# Side-chain replacements in a minibinder against the KH-like domain of Der

The target is the KH-like domain of the GTPase Der from Helicobacter hepaticus: YRIPTSALNDVIAQAVAHHHIPSDHGKIVKIYYATQYATHPPQIALVSNRPESLHFSYKRYIINMLREQFDFEGVPILLSVKGKN

The starting design is a 91-residue minibinder: SDADLRSMARLVKSISIAVAIDAGLPESFIRRLKRIDYLKVLRRIRRRNGLEDDEDEPEVYAQYHMSILQRIDNGEDPDAIADEIEALANQ

In silico complex, binder last:
Amino acid sequence: YRIPTSALNDVIAQAVAHHHIPSDHGKIVKIYYATQYATHPPQIALVSNRPESLHFSYKRYIINMLREQFDFEGVPILLSVKGKN
Amino acid sequence: SDADLRSMARLVKSISIAVAIDAGLPESFIRRLKRIDYLKVLRRIRRRNGLEDDEDEPEVYAQYHMSILQRIDNGEDPDAIADEIEALANQ
């Protein structure tokens, strides 16, 4: 099961608008875009300016939003946050 | 900075290759992606968007990369995609 990149990014944008990404020690954390780069299991990259600053609770929130919009029933979703270094 | 652009180029390249492999695109296409100098690609994209050499707006690179990934998702001809990316790298 593969999510089109445009649909994935619409959901990420909605999720961020609904619940803003917490800053890290006063520094702004952004997600520039997302893409699914593997199936079996689904692997989704979030490309960020501060990949180390995206907390576990926010990643869980993103996974929950993805499960509401897309049918990953019974399949683990691997969410990797990527950026410089 | 130049270090930030190199890091973004490596990331864009590695994700593009992973997506192409997972989508089952031909080995010839994957080999073409592996040969492409993505630093030159991103420098060209930066200049096309009117940015100075010392300006860094990662949203510009993200928009470009999303467009390529969408073409892969839509089943566009891999040779046409590779031709476009190679043209950006070749000045």
């Amino acid at each position: 099961y593969r999510i089109p990149t445009s649909a994935l990014n619409d959901v990420i944008a909605q999720a961020v608008a609904h619940h803003h990404i917490p800053s890290d020690h006063g520094k702004i954390v952004k997600i520039y875009y997302a893409t699914q780069y593997a199936t079996h299991p689904p692997q989704i990259a979030l490309v960020s300016n501060r990949p180390e600053s995206l907390h576990f609770s926010y990643k869980r929130y993103i996974i929950n939003m993805l499960r509401e919009q897309f049918d990953f029933e019974g399949v683990p979703i691997l969410l990797s946050v990527k950026g410089k270094n | 900075s130049d270090a930030d652009l190199r890091s973004m180029a490596r990331l864009v390249k590695s994700i593009s290759i992973a997506v192409a492999i997972d989508a089952g695109l031909p080995e010839s296409f994957i080999r073409r992606l592996k040969r492409i100098d993505y630093l030159k690609v991103l420098r060209r994209i930066r200049r096309r968007n009117g940015l100075e050499d010392d300006e860094d707006e990662p949203e510009v690179y993200a928009q470009y990369h999303m467009s390529i990934l969408q073409r892969i998702d839509n089943g566009e001809d891999p040779d046409a995609i590779a031709d476009e990316i190679e043209a950006l790298a070749n000045q």

The target site centres on strands carrying Tyr32, Tyr33, Thr35, Tyr37 and Val47, bordered by loops bearing Arg2, Lys30 and Lys84 and a helix bearing Thr5, Ser6 and Asn9. The binder meets it with helices 1 and 4. All structures here are predicted, and the binding outcomes are computed from their interfaces, not measured.

## Step 1: Asp4Phe and Ala18Ile

Together, Asp4Phe and Ala18Ile in helix 1 are predicted to weaken binding greatly relative to the starting design. Asp4 originally forms a salt bridge with target Lys84, and Ala18 rests against target Tyr37. The variant cannot be placed reliably, so a lost charge pair and crowding at the tyrosine are only possible explanations.

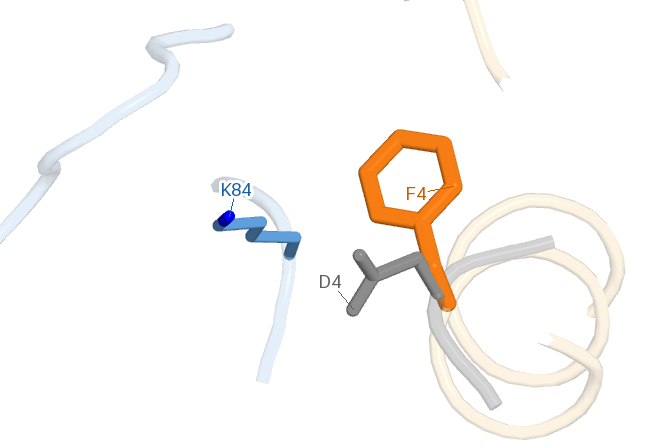
Asp4Phe beside target Lys84, with the old side chain gray, the new one orange and the target blue. In every panel, a dashed line is a polar contact in that particular model; the discussion ignores those that don't recur across predictions.

## Step 2: Ile15Gln

Predicted binding is much weaker with Ile15Gln in helix 1. The isoleucine only grazes target Tyr33, Thr35, Val47 and Lys82, and the glutamine variant has no dependable pose. A polar amide may be costly to bury here.

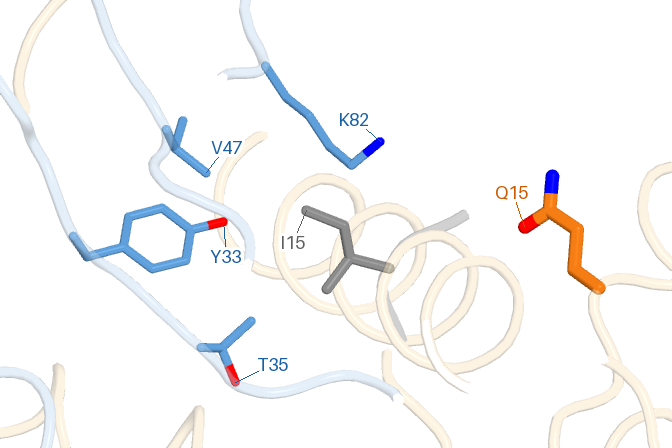
Ile15Gln, laid onto the earlier pose, with target Tyr33, Thr35, Val47 and Lys82.

## Step 3: Val12Leu and Leu69Ile

The design with Val12Leu in helix 1 and Leu69Ile in helix 4 comes out behind in the prediction. Val12 lightly touches target Tyr33, while Leu69 lies against target Thr5 and Thr35. Extra bulk or altered branching could disturb the fit, but the variant's placement is uncertain.

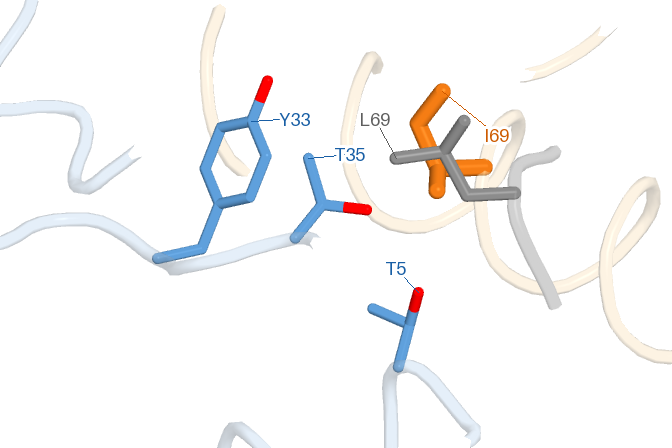
Leu69Ile with target Thr5, Tyr33 and Thr35.

## Step 4: Met8Trp and Val60Ala

With Met8Trp in helix 1 and Val60Ala in helix 4, predicted binding is much stronger. Met8 has no stable target contact, whereas Trp8 reaches target Tyr32, Val47, Gly83 and Lys84. Binder Leu11 meanwhile loses its contact with Val47.

Position 60 makes no lasting contact in either form, so the broad indole ring, covering aromatic and aliphatic surface, is the likelier cause, though it is not tested alone. Both replacements enter the running best.

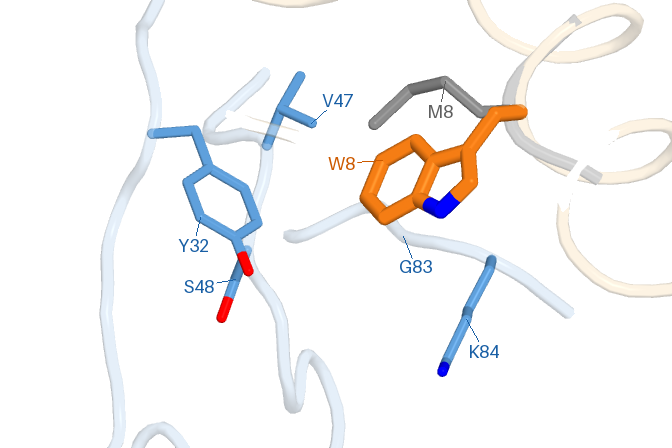
Met8Trp with target Tyr32, Val47, Gly83 and Lys84.

## Step 5: Ile15Leu

Ile15Leu in helix 1 is predicted to strengthen binding. The isoleucine's glancing contacts give way to packing against target Thr35, Tyr37 and Lys82. Leucine is equally large but branches farther from the backbone, which probably puts its methyl groups within better reach of the strands. Leu15 is carried forward.

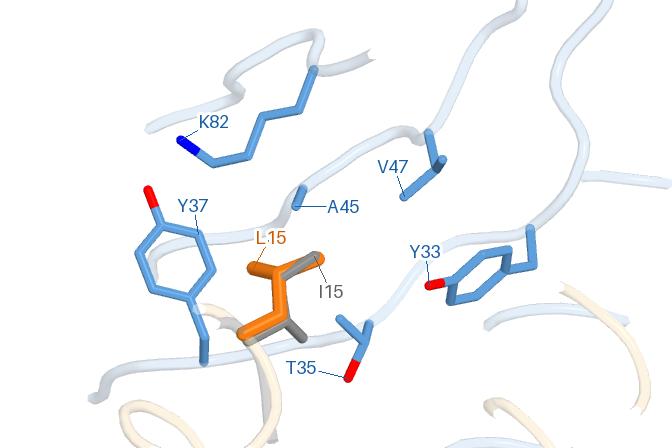
Ile15Leu with target Thr35, Tyr37, Ala45 and Lys82.

## Step 6: Pro58Ala, Met66Lys and Asp83Ala

Combining Pro58Ala and Met66Lys in helix 4 with Asp83Ala in helix 5 gives a design predicted to bind better. The edited positions keep their partners: 58 touches target Tyr32, 66 touches target Asn9 and Tyr33, and 83 has no steady contact.

Elsewhere, binder Val19, Leu69 and Gln70 gain packing with target Thr35, Tyr33 and Ser6, respectively. Trp8 loses target Gly83 and Lys84, and Leu15 loses target Lys82. This suggests that the interface resettles, though no single replacement can be credited. All three join the running best.

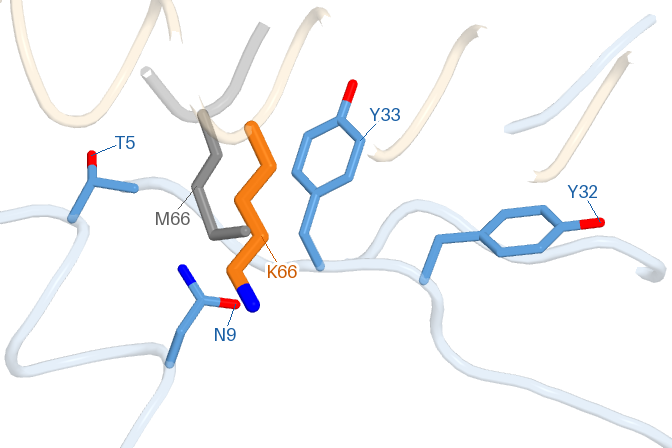
Met66Lys with target Thr5, Asn9, Tyr32 and Tyr33.

## Step 7: Lys66Ile and Gln70Glu

Lys66Ile and Gln70Glu, both in helix 4, are expected to make a weaker binder. Position 66 keeps target Tyr33 but loses Asn9, and position 70 keeps target Thr5 but loses Ser6. A looser hold on the target's helix may be responsible, with isoleucine too short to span both of lysine's partners.

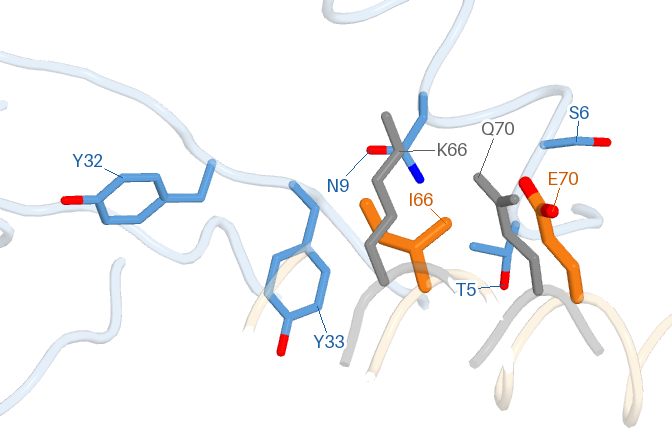
Lys66Ile and Gln70Glu with target Thr5, Ser6, Asn9 and Tyr33.

## Step 8: Leu15Gly and Asp22Lys

The helix 1 pair Leu15Gly and Asp22Lys comes out far behind in the prediction. In the running best, Leu15 covers target Thr35, Tyr37 and Ala45, while Asp22 forms a salt bridge with target Arg2 and hydrogen bonds with target Thr39. No reliable pose emerges for the variant. Glycine removes a nonpolar side chain and tends to destabilize helices, and lysine could repel Arg2, so either may contribute.

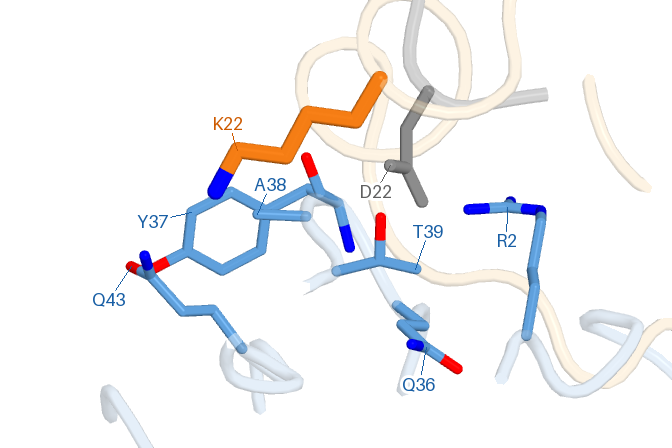
Asp22Lys, laid onto the earlier pose, with target Arg2, Tyr37, Ala38 and Thr39.

## Step 9: Leu69Val

Leu69Val in helix 4 is predicted to weaken binding. Leucine sits against target Tyr33 and Thr35, which the shorter valine only brushes. Leucine's reach appears to matter, a reading that also fits the isoleucine variant in step 3.

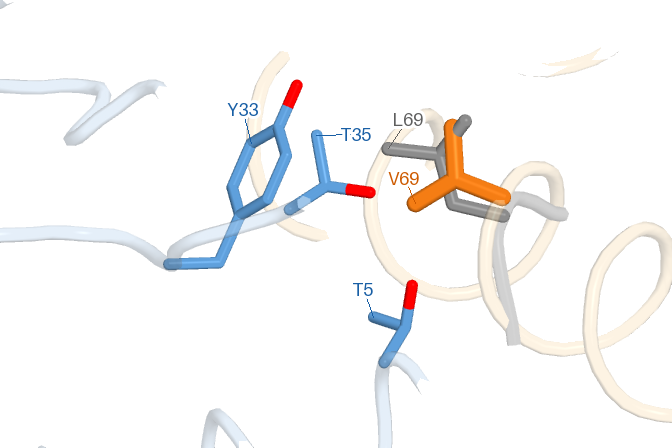
Leu69Val with target Thr5, Tyr33 and Thr35.

## Step 10: Gln70Thr

Gln70Thr in helix 4 leaves predicted binding about the same. Glutamine's packing against target Thr5 and Ser6 dwindles to a faint touch, suggesting that these contacts contribute little. The running best keeps Gln70.

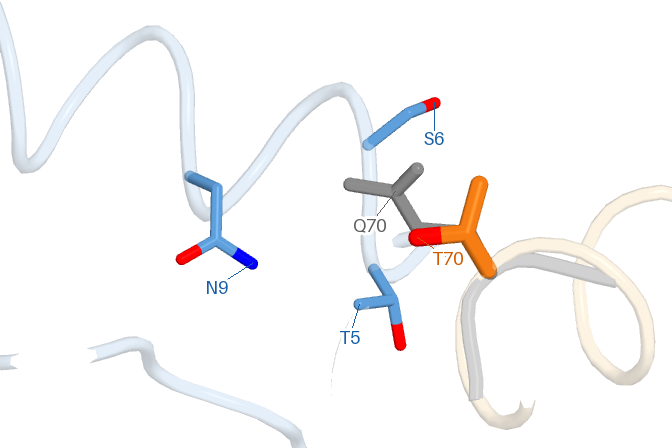
Gln70Thr with target Thr5, Ser6 and Asn9.

## Step 11: Asp73Thr

With Asp73Thr in helix 4, the design is predicted to bind worse. Aspartate pairs with target Arg2, rests against target Pro4 and Thr5, and hydrogen-bonds to Thr5's backbone and side chain. Threonine retains only the side-chain hydrogen bond. The carboxylate's ability to serve both a positive charge and nearby donors is probably what is missed.

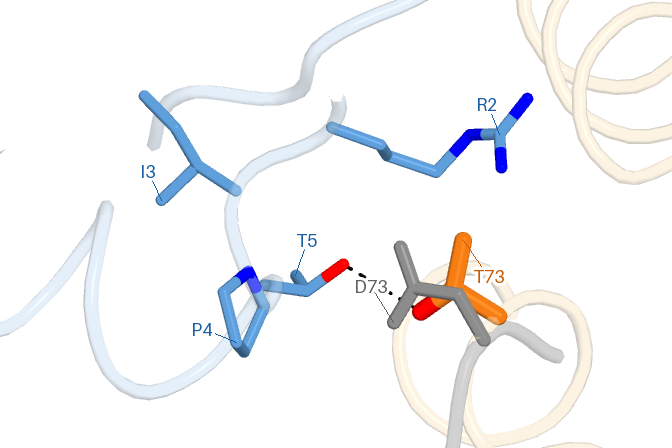
Asp73Thr with target Arg2, Pro4 and Thr5.

## Step 12: Lys66Ser and Asp73Ser

Predicted binding is weaker with Lys66Ser and Asp73Ser in helix 4. Ser66 touches target Tyr33 but no longer Asn9. Ser73 hydrogen-bonds to target Thr5 but gives up the backbone bond and the salt bridge to target Arg2. The pattern echoes step 11, although the two replacements cannot be separated.

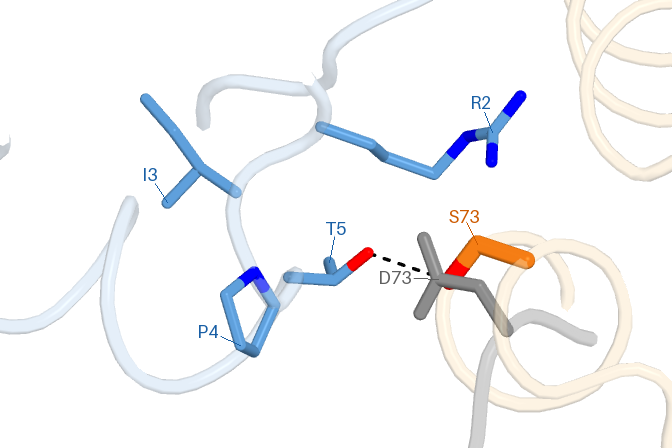
Asp73Ser with target Arg2, Pro4 and Thr5.

## Step 13: Val19Leu, Asp22Tyr and Lys66Met

Val19Leu and Asp22Tyr in helix 1, with Lys66Met in helix 4, are expected to give a much weaker binder. Leu19 loses valine's close fit against target Thr35 and Tyr37, while Met66 keeps lysine's partners. Tyr22 spreads over target Arg2 and Gln36 through Thr39 and hydrogen-bonds to Gln36, but lacks the Arg2 salt bridge and Thr39 hydrogen bonds. Its broader coverage apparently cannot offset the combined losses.

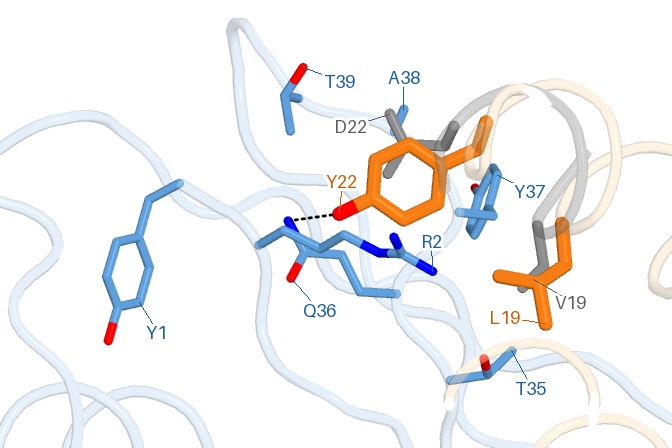
Asp22Tyr and Val19Leu with target Arg2, Thr35, Gln36, Tyr37 and Thr39.

## Step 14: Leu15Ile, Ala58Pro and Lys66Arg

A variant carrying Leu15Ile in helix 1 and Ala58Pro and Lys66Arg in helix 4 comes out behind in the prediction. Positions 58 and 66 keep their target partners, but position 15 trades packing against target Thr35, Tyr37 and Ala45 for marginal contacts. Given step 5, that reversal plausibly explains at least part of the decline.

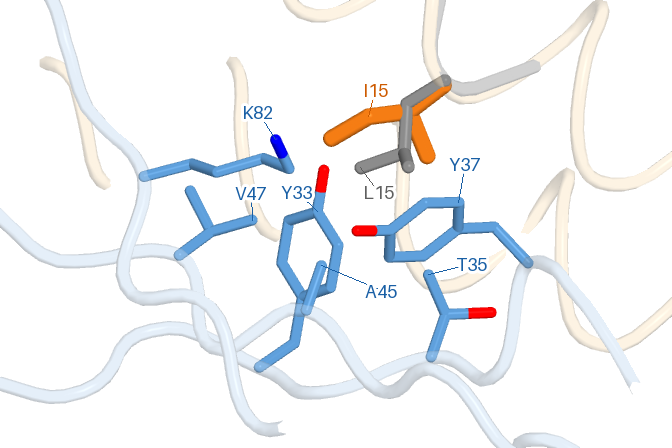
Leu15Ile with target Thr35, Tyr37, Ala45 and Val47.

## Step 15: Leu11Phe

Predicted binding is essentially unchanged by Leu11Phe in helix 1. Phenylalanine keeps target Lys82 and Gly83 and adds Val47 and Lys84. However, binder Leu15, Ala18 and Ala58 lose contact with target Ala45, Tyr37 and Tyr32, respectively, so gains and losses may cancel. Leu11 stays.

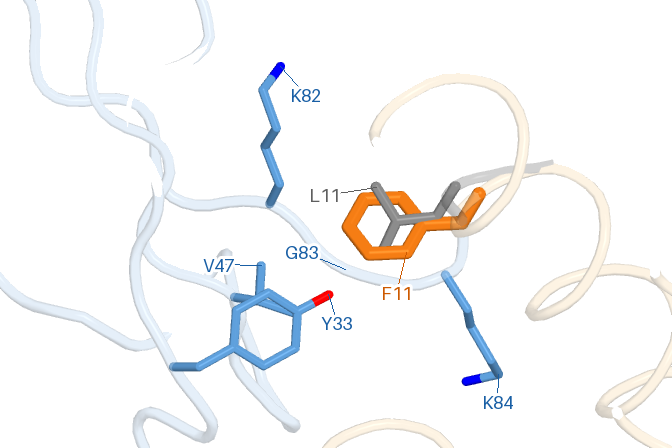
Leu11Phe with target Val47, Lys82, Gly83 and Lys84.

## Step 16: Ser7Ala, Trp8Phe and Glu55Asp

Ser7Ala and Trp8Phe in helix 1, together with Glu55Asp in helix 4, are predicted to weaken binding. Ala7 loses serine's hydrogen bond to the backbone of target Asn85. Phe8 keeps target Val47 but exchanges Tyr32 for Lys84, and binder Asp4 loses its salt bridge to that lysine. Position 55 has no stable contact either way, which points tentatively to the helix 1 changes.

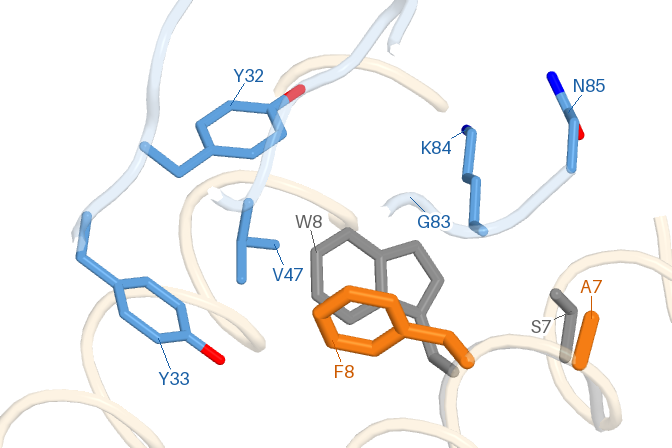
Trp8Phe and Ser7Ala with target Tyr32, Val47, Lys84 and Asn85.

## Step 17: Trp8Val and Ala58Lys

The design with Trp8Val in helix 1 and Ala58Lys in helix 4 is predicted to bind worse. Both positions lose target Tyr32, and the small valine also loses target Val47. Lys58 lies near target Lys84, so charge repulsion may compound the lost packing.

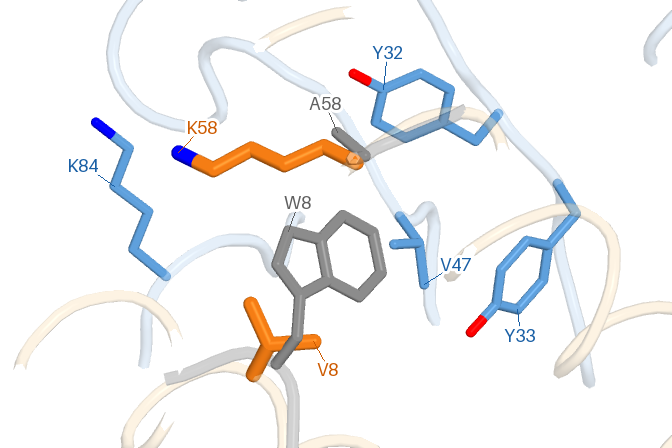
Trp8Val and Ala58Lys with target Tyr32, Val47 and Lys84.

## Step 18: Ala23Tyr

Ala23Tyr in helix 1 makes predicted binding weaker. Both side chains touch target Arg2, so that contact does not explain the result. The larger ring may nudge the interface, since binder Val19, Asp22 and Gln70 lose packing with target Thr35, Arg2 and Ser6, respectively.

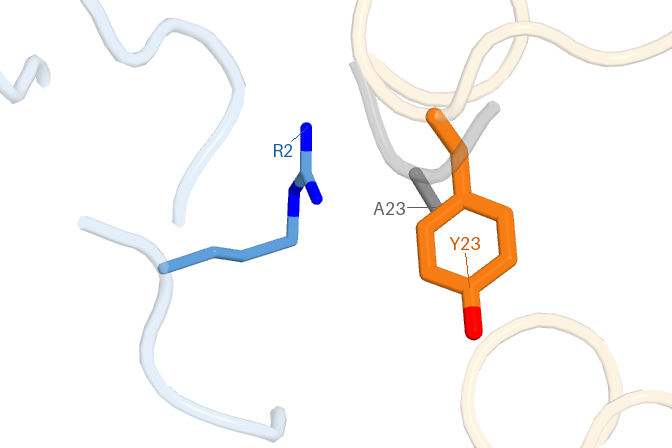
Ala23Tyr with target Arg2.

## Step 19: Asp4Gln and Asp22Trp

Asp4Gln and Asp22Trp in helix 1 are expected to yield a weaker binder. Gln4 no longer engages target Lys84. Trp22 covers target Arg2 and Gln36 through Thr39 and hydrogen-bonds to Thr39, but cannot form a salt bridge. Binder Asp73 also loses its bridge to Arg2, making lost charge pairing a likely cause.

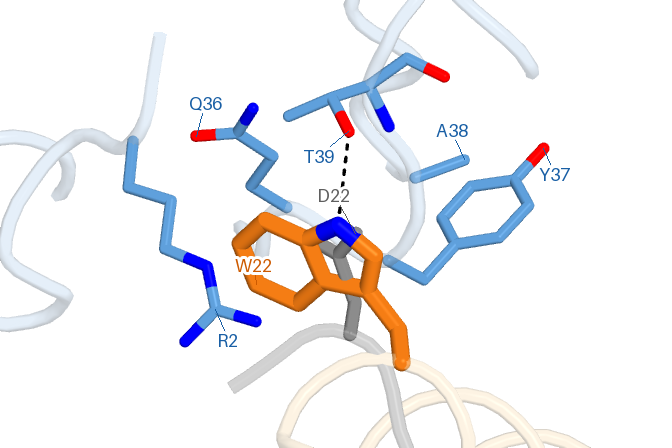
Asp22Trp with target Arg2, Gln36, Tyr37, Ala38 and Thr39.

## The resulting design

The overall best is the step 6 design, which carries Met8Trp, Ile15Leu, Pro58Ala, Val60Ala, Met66Lys and Asp83Ala. Its interface is modelled with confidence, and its predicted binding is much stronger than the starting design's.

Its sequence is: SDADLRSWARLVKSLSIAVAIDAGLPESFIRRLKRIDYLKVLRRIRRRNGLEDDEDEAEAYAQYHKSILQRIDNGEDPDAIAAEIEALANQ

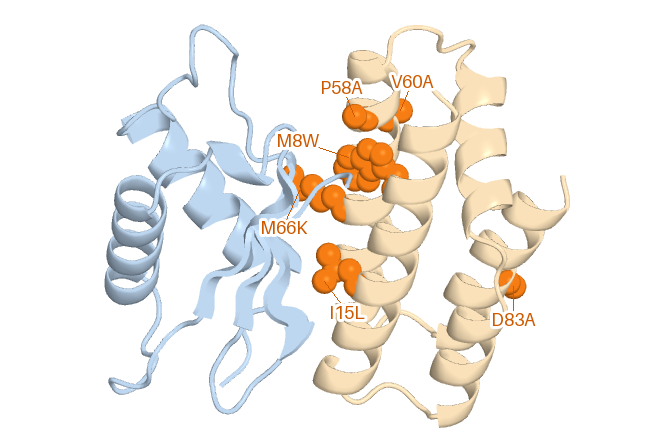
The whole final complex, with the target pale blue, the binder pale orange and side chains that differ from the start as orange spheres.

## What this target wants from a binder

Over the target's strands, the predictions favor hydrophobic side chains with enough reach: Trp8 against target Tyr32 and Val47, Leu15 against target Thr35, Tyr37 and Ala45, and Leu69 against target Tyr33 and Thr35. Single replacements support both leucines, while the evidence for tryptophan comes from combined changes.

Around that patch, they favor acidic residues facing the target's positive charges: Asp22 and Asp73 at Arg2, and Asp4 at Lys84. Asp22 and Asp73 also hydrogen-bond to target Thr39 and Thr5, respectively, and only Asp73 is tested alone. A long side chain at binder position 66, spanning target Asn9 and Tyr33, appears useful, while position 11 tolerates phenylalanine and position 70 threonine.

The predictions argue against glutamine or isoleucine at binder position 15, valine at 69, tyrosine at 23 and small neutral residues at 73. With less certainty, because other changes accompany them, they also discourage shrinking Trp8, placing lysine at 58, and trading Asp22 for a positive or aromatic side chain, even one that touches more of the target.